The target is formate dehydrogenase from Methylophaga aminisulfidivorans, possibly a single domain of it.

Target sequence: MSLNQVETLVKMLNQITANNTAYETNEAAERVANHITRFWARSMKEDLQEYVEAGGDDLSPVSEMAANIVINNMKEKTPATA

Starting antibody Fv, numbered sequentially along each chain: VH: QVQLQESGPGLVKPSETLSLTCTVSGGSVSSGNYNWGWIRQPPGKGLEWIGSIDSNGVPLYNPSLKSRVTISVDTSKNQFSLKMNSMTAADTAVYYCAREKGYDDDDDDYYPGLPFEYWGQGTLVTVSS VL: QSALTQPPSVSGAPGQRVAISCTGSSANIGMGTAVHWYQQLPRTAPKLLIYGNDKRPSGVPDRFSGSQSGTSASLVITGLQPEDEADYFCQSNDLSLNAYVFGTGTKVTVL

This is the structural model for those sequences.
């Protein structure tokens, strides 16, 4: 994972949350987390998890809430394998 | 198999609001993990992304247009829509609706920024008095 | 203003190779955002031709190929055919403008 890729993810997440200021904070975070869970590639979500768990601090408050929801969903999900 | 069709007025007076609708067939605006976009093209010129919206109503707008654009989804009609306020002659363009290709769980490619996979035929909107 | 620059036109004879550059910046292609390419035949909607820098959707002939390096991307057409005469646009995500951005467009003429 390059620094450019991590910086890109952080900027994208902050952009998405900035488009959702019409909602209350908890609802905005849940809506954005659902978007990321459904629309981001697995490797992007894994890189976001690594960034947050390493103590990354360039996420807005709503973005950090959304990221934590995504990360919790990943920890609960184990795909069935053939 | 998914088809998109723009509808709305072809002529808008200056300062008025453009309202366009995209009707989706062969698929559902509310099912699947897709974003739905609006793109415009002034005659003889290039393409400009206006904004996109996901199936749950989470929007992303081009900041250059954000102050006067609203995109919405109507799941009961299987449609998504564009409203653009304060139209001027510079807004004369062909307006396209499109579906963005989504990331899926099996896609290991890392490419922020989604392509527009299916496009409507486009509708010309002329802004003239 | 467009963040991605393309040559206004390129031309070639049938069977020849043409290449179309898409020049971006550190705010878009240089940040690792993917480049997508569209073909627009006269008086029609754009059609997705290449996505994710180098992937072809089903139905796109393998004589179309894409690549990306640094802050630029390239679309190559080998074995040029008369039906390839069209406008071609690149697209990427610009993280400074907070927008999807398209290239200025390139007209391919088949001689």
């Amino acid at each position: 994972m390059s620094l450019n890729q991590v910086e890109t993810l952080v900027k994208m997440l902050n952009q998405i949350t900035a488009n959702n200021t019409a909602y209350e904070t908890n609802e905005a975070a849940e809506r954005v987390a659902n978007h990321i869970t459904r629309f981001w590639a697995r490797s992007m979500k894994e890189d976001l998890q690594e960034y947050v768990e390493a103590g990354g601090d360039d996420l807005s408050p709503v973005s950090e809430m959304a990221a934590n929801i995504v990360i919790n969903n990943m920890k609960e999900k184990t795909p069935a394998t053939a | 198999q998914v088809q998109l069709q723009e509808s709305g007025p072809g002529l808008v007076k200056p300062s008025e609001t453009l309202s366009l609708t995209c009707t989706v067939s062969g698929g559902s605006v509310s099912s699947g993990n897709y974003n739905w976009g609006w793109i415009r093209q002034p005659p003889g010129k290039g393409l400009e992304w206006i904004g996109s919206i996901d199936s749950n109503g989470v929007p992303l707008y081009n900041p250059s247009l954000k102050s006067r654009v609203t995109i919405s989804v109507d799941t009961s009609k299987n449609q998504f829509s564009l409203k653009m306020n304060s139209m001027t002659a510079a807004d004369t363009a062909v307006y396209y609706c499109a579906r963005e290709k989504g990331y899926d769980d099996d896609d290991d490619d890392y490419y922020p920024g989604l392509p527009f996979e299916y496009w409507g035929q486009g509708t010309l909107v002329t802004v003239s008095s | 203003q467009s963040a991605l620059t393309q040559p206004p036109s390129v031309s070639g004879a049938p069977g020849q190779r043409v290449a179309i550059s898409c020049t971006g910046s550190s705010a878009n292609i240089g940040m690792g955002t993917a480049v997508h390419w569209y073909q627009q035949l006269p008086r029609t909607a754009p059609k997705l031709l290449i996505y994710g820098n180098d992937k072809r959707p089903s139905g796109v002939p393998d004589r179309f190929s894409g690549s990306q390096s640094g802050t630029s991307a390239s679309l190559v057409i080998t074995g040029l055919q008369p039906e390839d005469e069209a406008d071609y646009f690149c697209q990427s995500n610009d993280l400074s403008l907070n927008a999807y951005v398209f290239g200025t467009g390139t007209k391919v003429t088949v001689l």

Every structure and every change in binding described here is a computed prediction, and none has been measured.

In trial 1, heavy-chain Y34H + heavy-chain P59K + light-chain G32R is predicted to enhance affinity greatly, and becomes the baseline. The starting design has no reliable pose, so there are no old contacts to compare. Now heavy-chain K59, in CDR-H2, makes a backbone hydrogen bond to target N20, heavy-chain H34 grazes target F39, and light-chain R32 has no persistent partner. Removing proline frees a backbone NH and lets a loop bend differently, which may help, but the three substitutions cannot be credited separately.

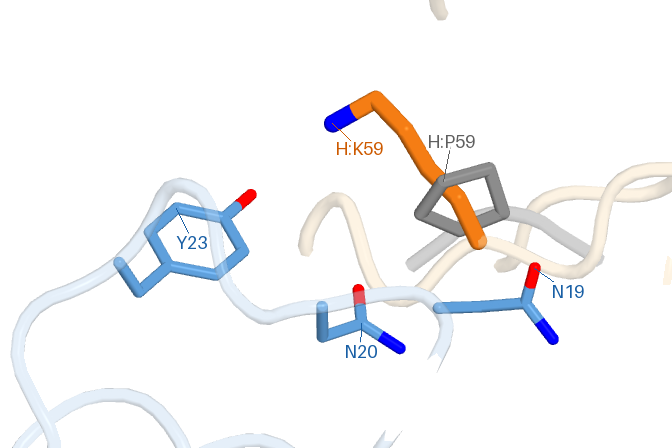
Heavy-chain P59K near target N19, N20 and Y23, with the old side chain gray, the new one orange and target residues blue. Dashes in these pictures mark polar contacts in a single prediction; the description keeps to bonds found in a majority of the models.

Trial 2, heavy-chain Y103L + Y110M, shows essentially no change in predicted affinity, and the baseline stands. Both positions lie in CDR-H3. Y103 packs against target F39 and A41, whereas leucine packs against F39 and W40. Position 110 trades packing on target M44 for a backbone hydrogen bond to S43. Neither tyrosine ring seems indispensable, although opposing effects could cancel.

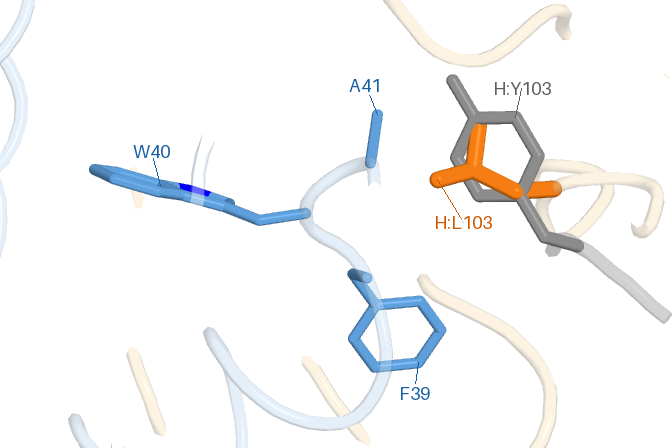
Heavy-chain Y103L beside target F39, W40 and A41, with the old binder laid onto the new pose.

For trial 3, heavy-chain D108N + light-chain G30M, the computed verdict is destabilizing for binding. Neither original residue has a lasting contact. Heavy-chain N108 brushes target A41, R42 and S43, light-chain M30 finds no partner, and heavy-chain P112 gains packing on target M44. These contacts do not explain the loss, though removing a negative charge near target R42 might contribute.

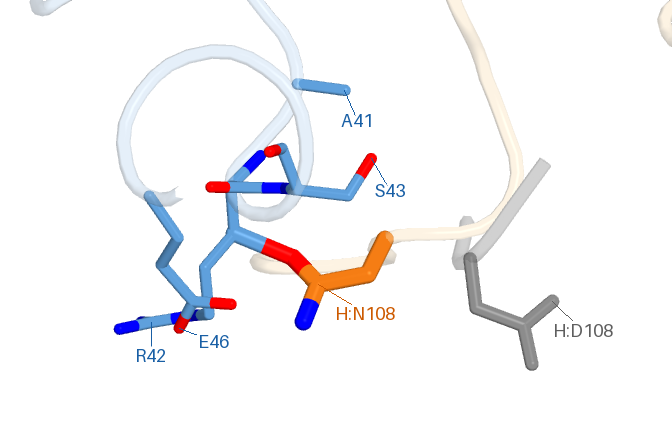
Heavy-chain D108N with target A41, R42, S43 and E46.

In trial 4, heavy-chain N56E + light-chain R32T is predicted to reduce affinity. Heavy-chain position 56 keeps its backbone hydrogen bond to target R31, but the glutamate forms no salt bridge with it. Light-chain T32 only skims target Q5, where arginine had no steady contact. The cause is unclear, but notice that placing opposite charges near each other does not guarantee that they pair.

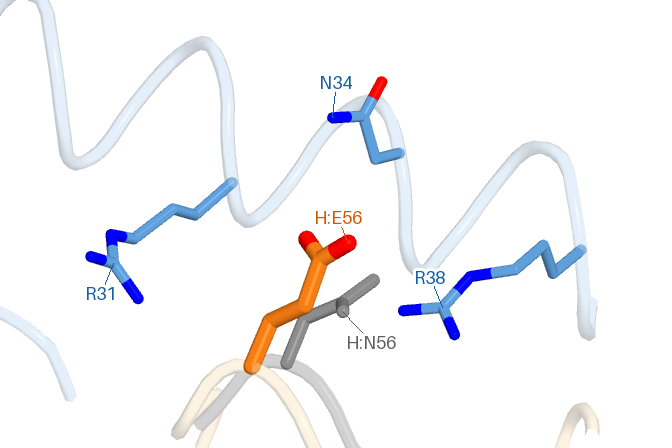
Heavy-chain N56E with target R31, N34 and R38.

Trial 5, heavy-chain Y103F + light-chain R32Y, gives a loss in predicted affinity. Heavy-chain F103 stays on target F39 and exchanges A41 for W40. Light-chain Y32, unlike the arginine, packs against target Q5, L9 and M44 and hydrogen bonds to D47. The interface looks richer yet fares worse, a reminder that visible contacts omit costs such as stripping water from polar groups.

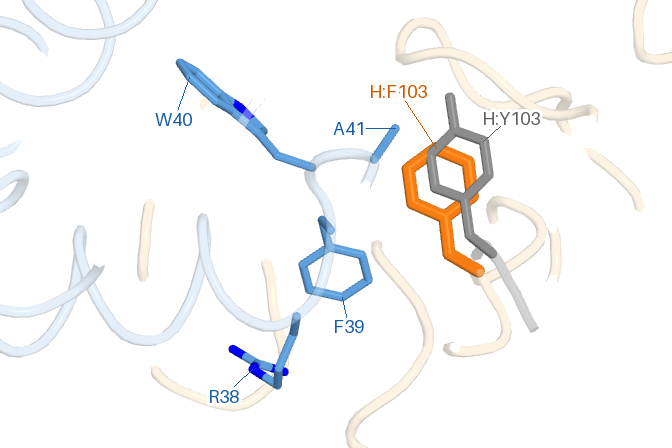
Heavy-chain Y103F near target R38, F39, W40 and A41, with the old binder laid onto the new pose.

For trial 6, heavy-chain Y103F + light-chain T33H, the modelled verdict is neutral. Heavy-chain F103 keeps the tyrosine's contacts with target F39 and A41 and adds W40. Light-chain H33 hydrogen bonds to target T8, which the threonine did not engage. Since Y103F is tolerated here, light-chain R32Y becomes the likelier cause of the previous loss. The baseline is still the design from trial 1.

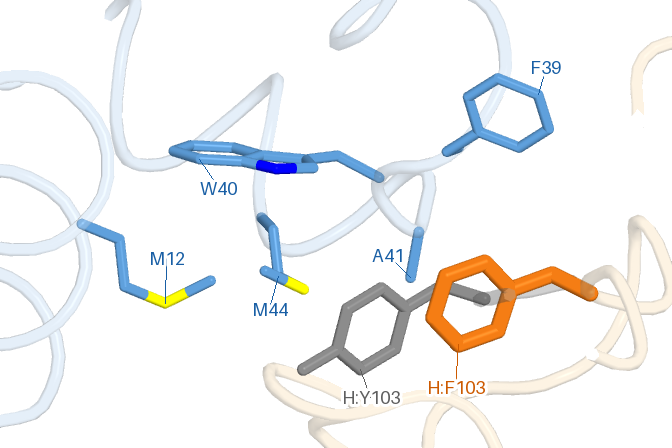
Heavy-chain Y103F with target M12, F39, W40, A41 and M44.

In trial 7, heavy-chain L60G + light-chain R32K is expected to weaken binding. Heavy-chain L60 packs against target I16, while glycine merely brushes N19. Light-chain K32, like arginine, has no stable partner, and heavy-chain S55 gains a hydrogen bond to target R38. Losing the hydrophobic pairing of leucine and isoleucine is a plausible cause, although the lysine may share responsibility.

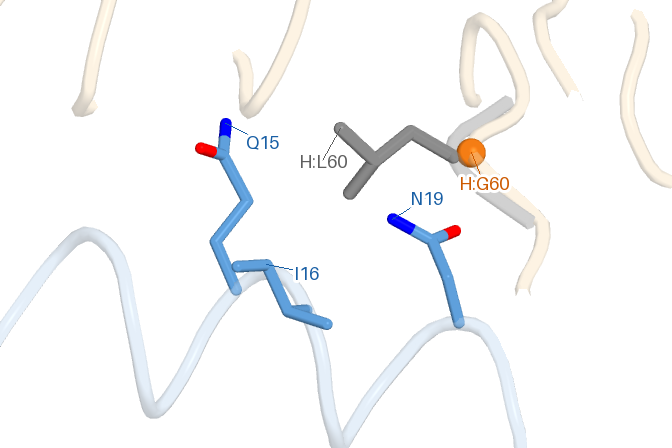
Heavy-chain L60G with target Q15, I16 and N19.

Trial 8, heavy-chain G32S + heavy-chain D54F + light-chain R32F, brings a large loss in predicted affinity, and the pose shifts. Heavy-chain position 32 goes from grazing target R38 and F39 to a backbone hydrogen bond with R38. Heavy-chain D54 gives up its hydrogen bond to target H35, and phenylalanine packs on H35 and F39 instead. Light-chain F32 gains packing on target Q5 and M44, as heavy-chain Y111 does on A41 and P112 on M44. The extra packing may be a poor substitute for the aspartate's polar interaction, but the shift makes attribution difficult.

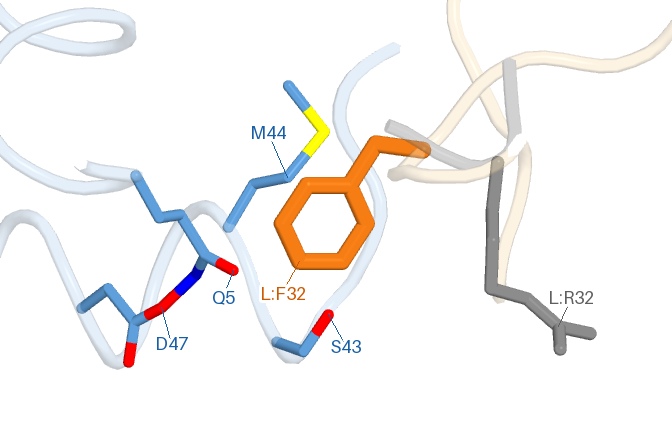
Light-chain R32F near target Q5, S43, M44 and D47, with the old binder laid onto the new pose.

For trial 9, heavy-chain G57R + D108Y, the predicted verdict is strongly destabilizing. Position 57 retains its backbone hydrogen bond to target Y23. Y108 lightly touches target A41 and R42, where aspartate had no steady contact, and heavy-chain Y111 gains packing on target Q5 and L9. The contacts do not account for the loss. Charge might, since the pair adds a positive charge near target R31 and, as in trial 3, removes a negative one near R42.

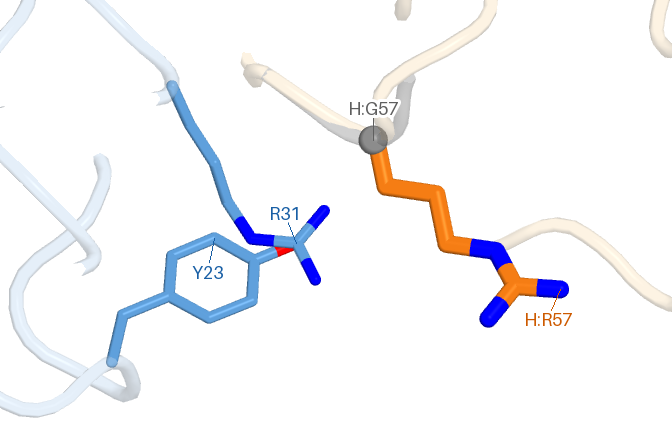
Heavy-chain G57R with target Y23 and R31.

In trial 10, heavy-chain N35L + light-chain G30N is predicted to enhance affinity, and becomes the new baseline. Heavy-chain N35, in CDR-H1, only grazes target H35 and F39, whereas leucine packs against both. Light-chain position 30 stays out of steady contact. Heavy-chain P112 also gains packing on target W40 and M44, and light-chain R32 on Q5. A nonpolar side chain against two rings is the natural explanation, though an indirect effect of G30N is possible.

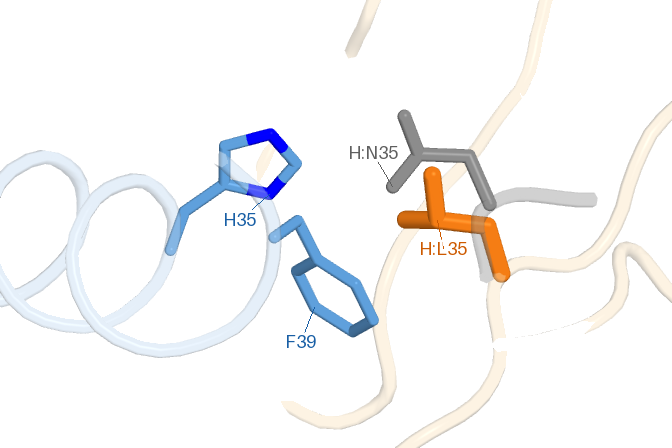
Heavy-chain N35L with target H35 and F39.

Trial 11, heavy-chain L35H + light-chain L97N, shows a large drop in computed affinity. The histidine still packs on target H35 and F39, and light-chain position 97 remains peripheral, brushing target K11 as well as Q15. Elsewhere, heavy-chain D54 loses a salt bridge to target R38 and heavy-chain Y103 loses its packing on F39. New links from heavy-chain N33 to target R38 and light-chain R32 to target D47 apparently do not compensate. A rigid, polar ring may fit less well than leucine and unsettle its neighbors.

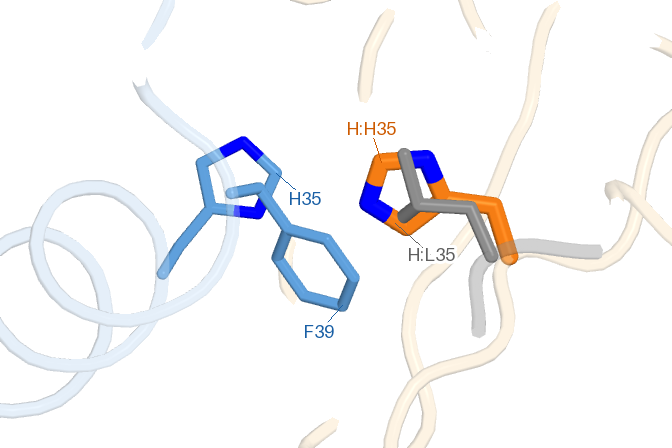
Heavy-chain L35H with target H35 and F39.

For trial 12, heavy-chain S55D + Y103R, the predicted verdict is stabilizing, and this variant is carried forward as the baseline. S55 has only slight contact with target R38, while aspartate forms a salt bridge to it. R103 preserves the tyrosine's packing on target W40 and A41 and replaces packing on F39 with a hydrogen bond to its backbone. Arginine suits such a site because its long stalk can pack while its tip donates hydrogen bonds. Either substitution, or both, could supply the gain.

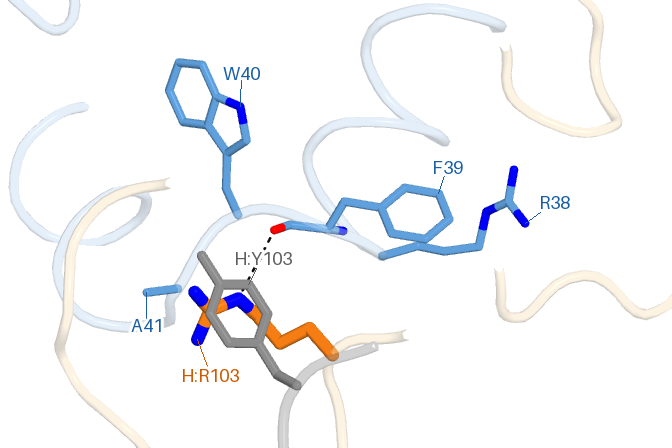
Heavy-chain Y103R with target R38, F39, W40 and A41.

In trial 13, heavy-chain L35D + G57L + D109F is predicted to reduce affinity sharply. D35 scarcely reaches target H35 and F39, where leucine packed, and heavy-chain L60 also loses target H35. L57 keeps the backbone hydrogen bond to target Y23. Position 109 exchanges packing on target S43 for a glancing contact with A41. A short, charged side chain probably suits the two rings poorly, though the other substitutions may add to the loss.

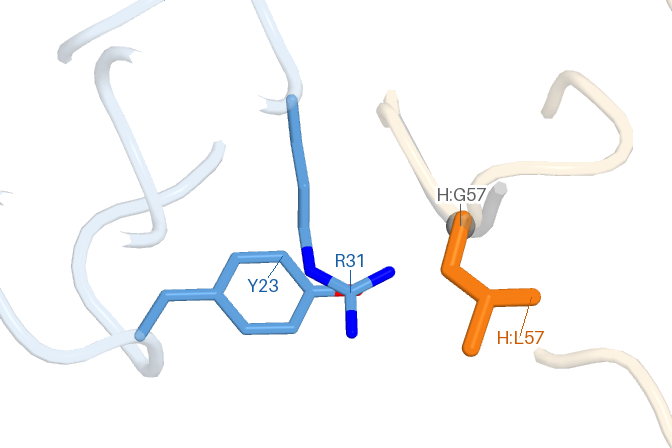
Heavy-chain G57L with target Y23 and R31.

Trial 14, heavy-chain H34F + P112M, leaves predicted affinity about the same. Either ring at position 34 only grazes target F39, and M112 loses the proline's packing on target M44. Meanwhile heavy-chain K59 gains a hydrogen bond to target Y23, and light-chain N98 a backbone hydrogen bond to Q15. The proline's contact seems expendable, or else these gains offset it.

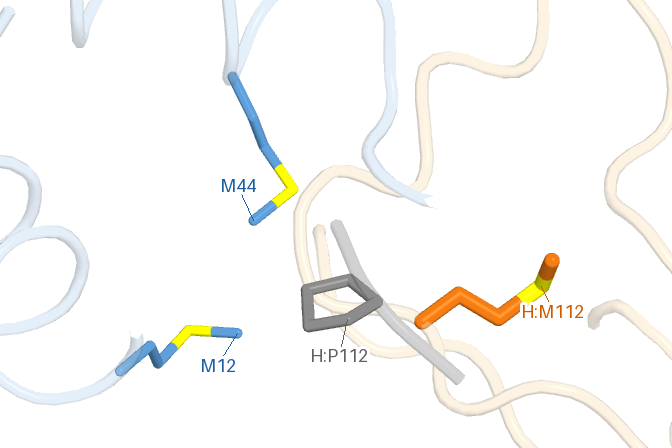
Heavy-chain P112M with target M12 and M44.

For trial 15, heavy-chain Y110F + light-chain L95T, the computed verdict is neutral. Heavy-chain position 110 remains marginal, skimming target M44 as well as A41. Light-chain T95, in CDR-L3, packs on target T8 as leucine did. In that loop, N98 gains a backbone hydrogen bond to target Q15 while S96 loses one to K11. This looks like an even exchange at a tolerant edge.

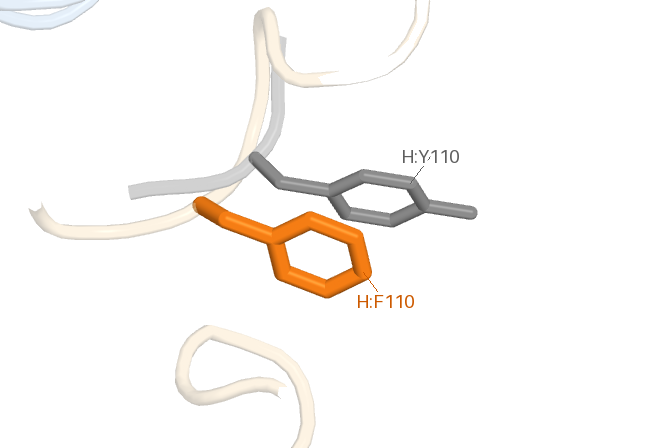
Heavy-chain Y110F, with no target residue close enough to be drawn.

In trial 16, heavy-chain N56W + G57L is predicted to be neutral with respect to affinity, so the trial 12 baseline stays. The backbone hydrogen bonds to target R31 and Y23 both survive, and tryptophan adds packing on R31 and N34. Heavy-chain L114 gains target F39 and light-chain R32 gains M1, but heavy-chain Y111 loses M44 and light-chain S96 loses K11. Position 57 can apparently accommodate a side chain, which points to heavy-chain L35D or D109F in trial 13.

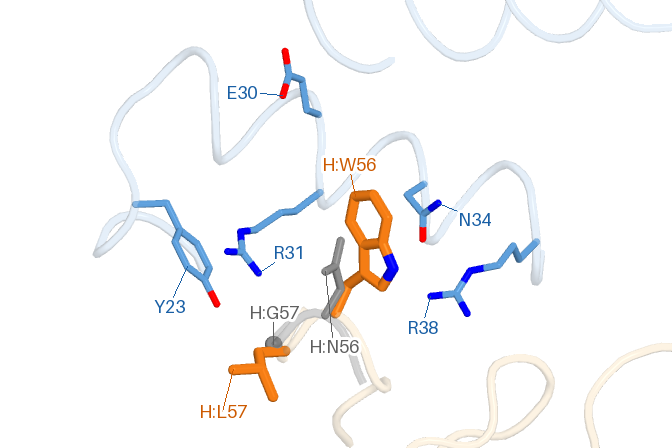
Heavy-chain N56W + G57L with target Y23, E30, R31, N34 and R38.

Trial 17, heavy-chain L35F + heavy-chain P112D + light-chain S96T, gives a large loss in modelled affinity. Heavy-chain F35 packs on target H35 but no longer on F39. Heavy-chain D112 keeps the contact with target M44, and light-chain T96 the backbone bond to K11. Heavy-chain G32, L60 and K66 lose contacts with target R38, H35 and N19, respectively. Phenylalanine may be too bulky for leucine's place, though a charge against methionine could also be costly.

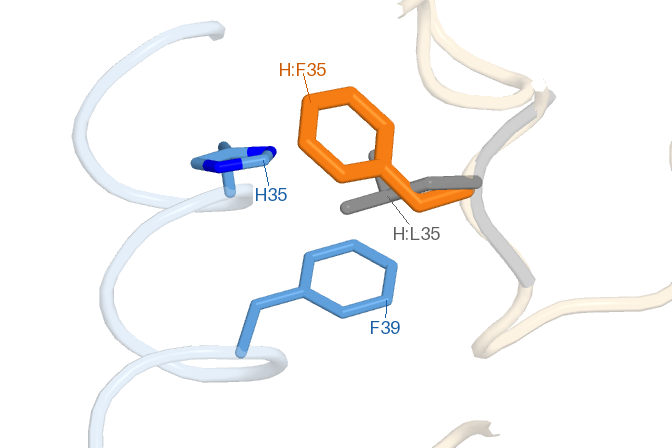
Heavy-chain L35F with target H35 and F39.

For trial 18, heavy-chain D54T + L60K, the predicted verdict is destabilizing. D54 hydrogen bonds to target H35 and forms a salt bridge with R38, while threonine only packs on F39. L60 packs on target I16 and H35, while lysine just brushes N19 and H35. Heavy-chain L35 and V58 also lose packing on target H35 and V32, respectively, although heavy-chain N56 gains a hydrogen bond to N34. As in trials 7 and 8, both original side chains appear well matched to their partners.

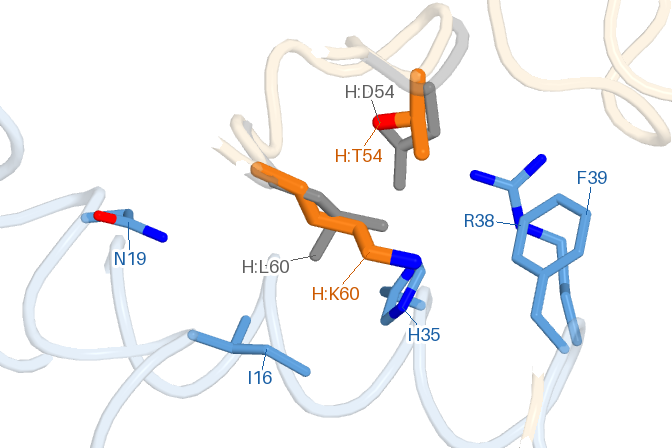
Heavy-chain D54T + L60K with target I16, N19, H35, R38 and F39.

The best design overall comes from trial 12. It carries heavy-chain Y34H + N35L + S55D + P59K + Y103R and light-chain G30N + G32R, and is predicted to bind far better than the start, with a confidently modelled interface.

Final sequence: VH: QVQLQESGPGLVKPSETLSLTCTVSGGSVSSGNHLWGWIRQPPGKGLEWIGSIDDNGVKLYNPSLKSRVTISVDTSKNQFSLKMNSMTAADTAVYYCAREKGRDDDDDDYYPGLPFEYWGQGTLVTVSS VL: QSALTQPPSVSGAPGQRVAISCTGSSANINMRTAVHWYQQLPRTAPKLLIYGNDKRPSGVPDRFSGSQSGTSASLVITGLQPEDEADYFCQSNDLSLNAYVFGTGTKVTVL

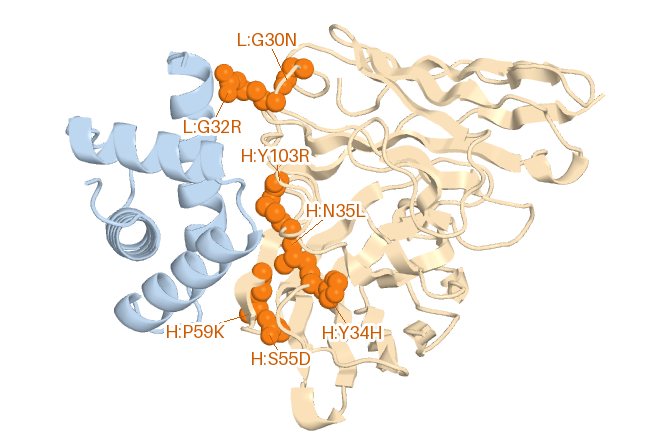
The whole final complex, with the target pale blue, the binder pale orange and side chains that differ from the start as orange spheres.

The predictions favor a binder that pairs nonpolar packing with well-placed charges around target H35, R38 and F39. They favor leucine at heavy-chain 35 against the two rings, leucine at 60 against target I16 and H35, and aspartates at 54 and 55 facing R38. Heavy-chain R103 packs on target W40 and A41 while bonding to the F39 backbone. Heavy-chain 56, 57 and 59 use their backbones to reach target R31, Y23 and N20, and V58 packs on R31, V32 and H35. Around this core, heavy-chain Y61 and K66 meet target N19, heavy-chain Y111 covers L9 and M44, and light-chain 95, 96 and 98 follow the helix from target T8 to Q15.

The predictions argue against histidine, aspartate or phenylalanine at heavy-chain 35, and against replacing heavy-chain D54, L60 or D108 or light-chain R32, whose final contact is with target Q5. Each of these lessons is an inference from combined substitutions. Heavy-chain 34 and 110 and light-chain 95 appear more forgiving, but adding aromatic bulk simply to make more contacts brings no predicted gain.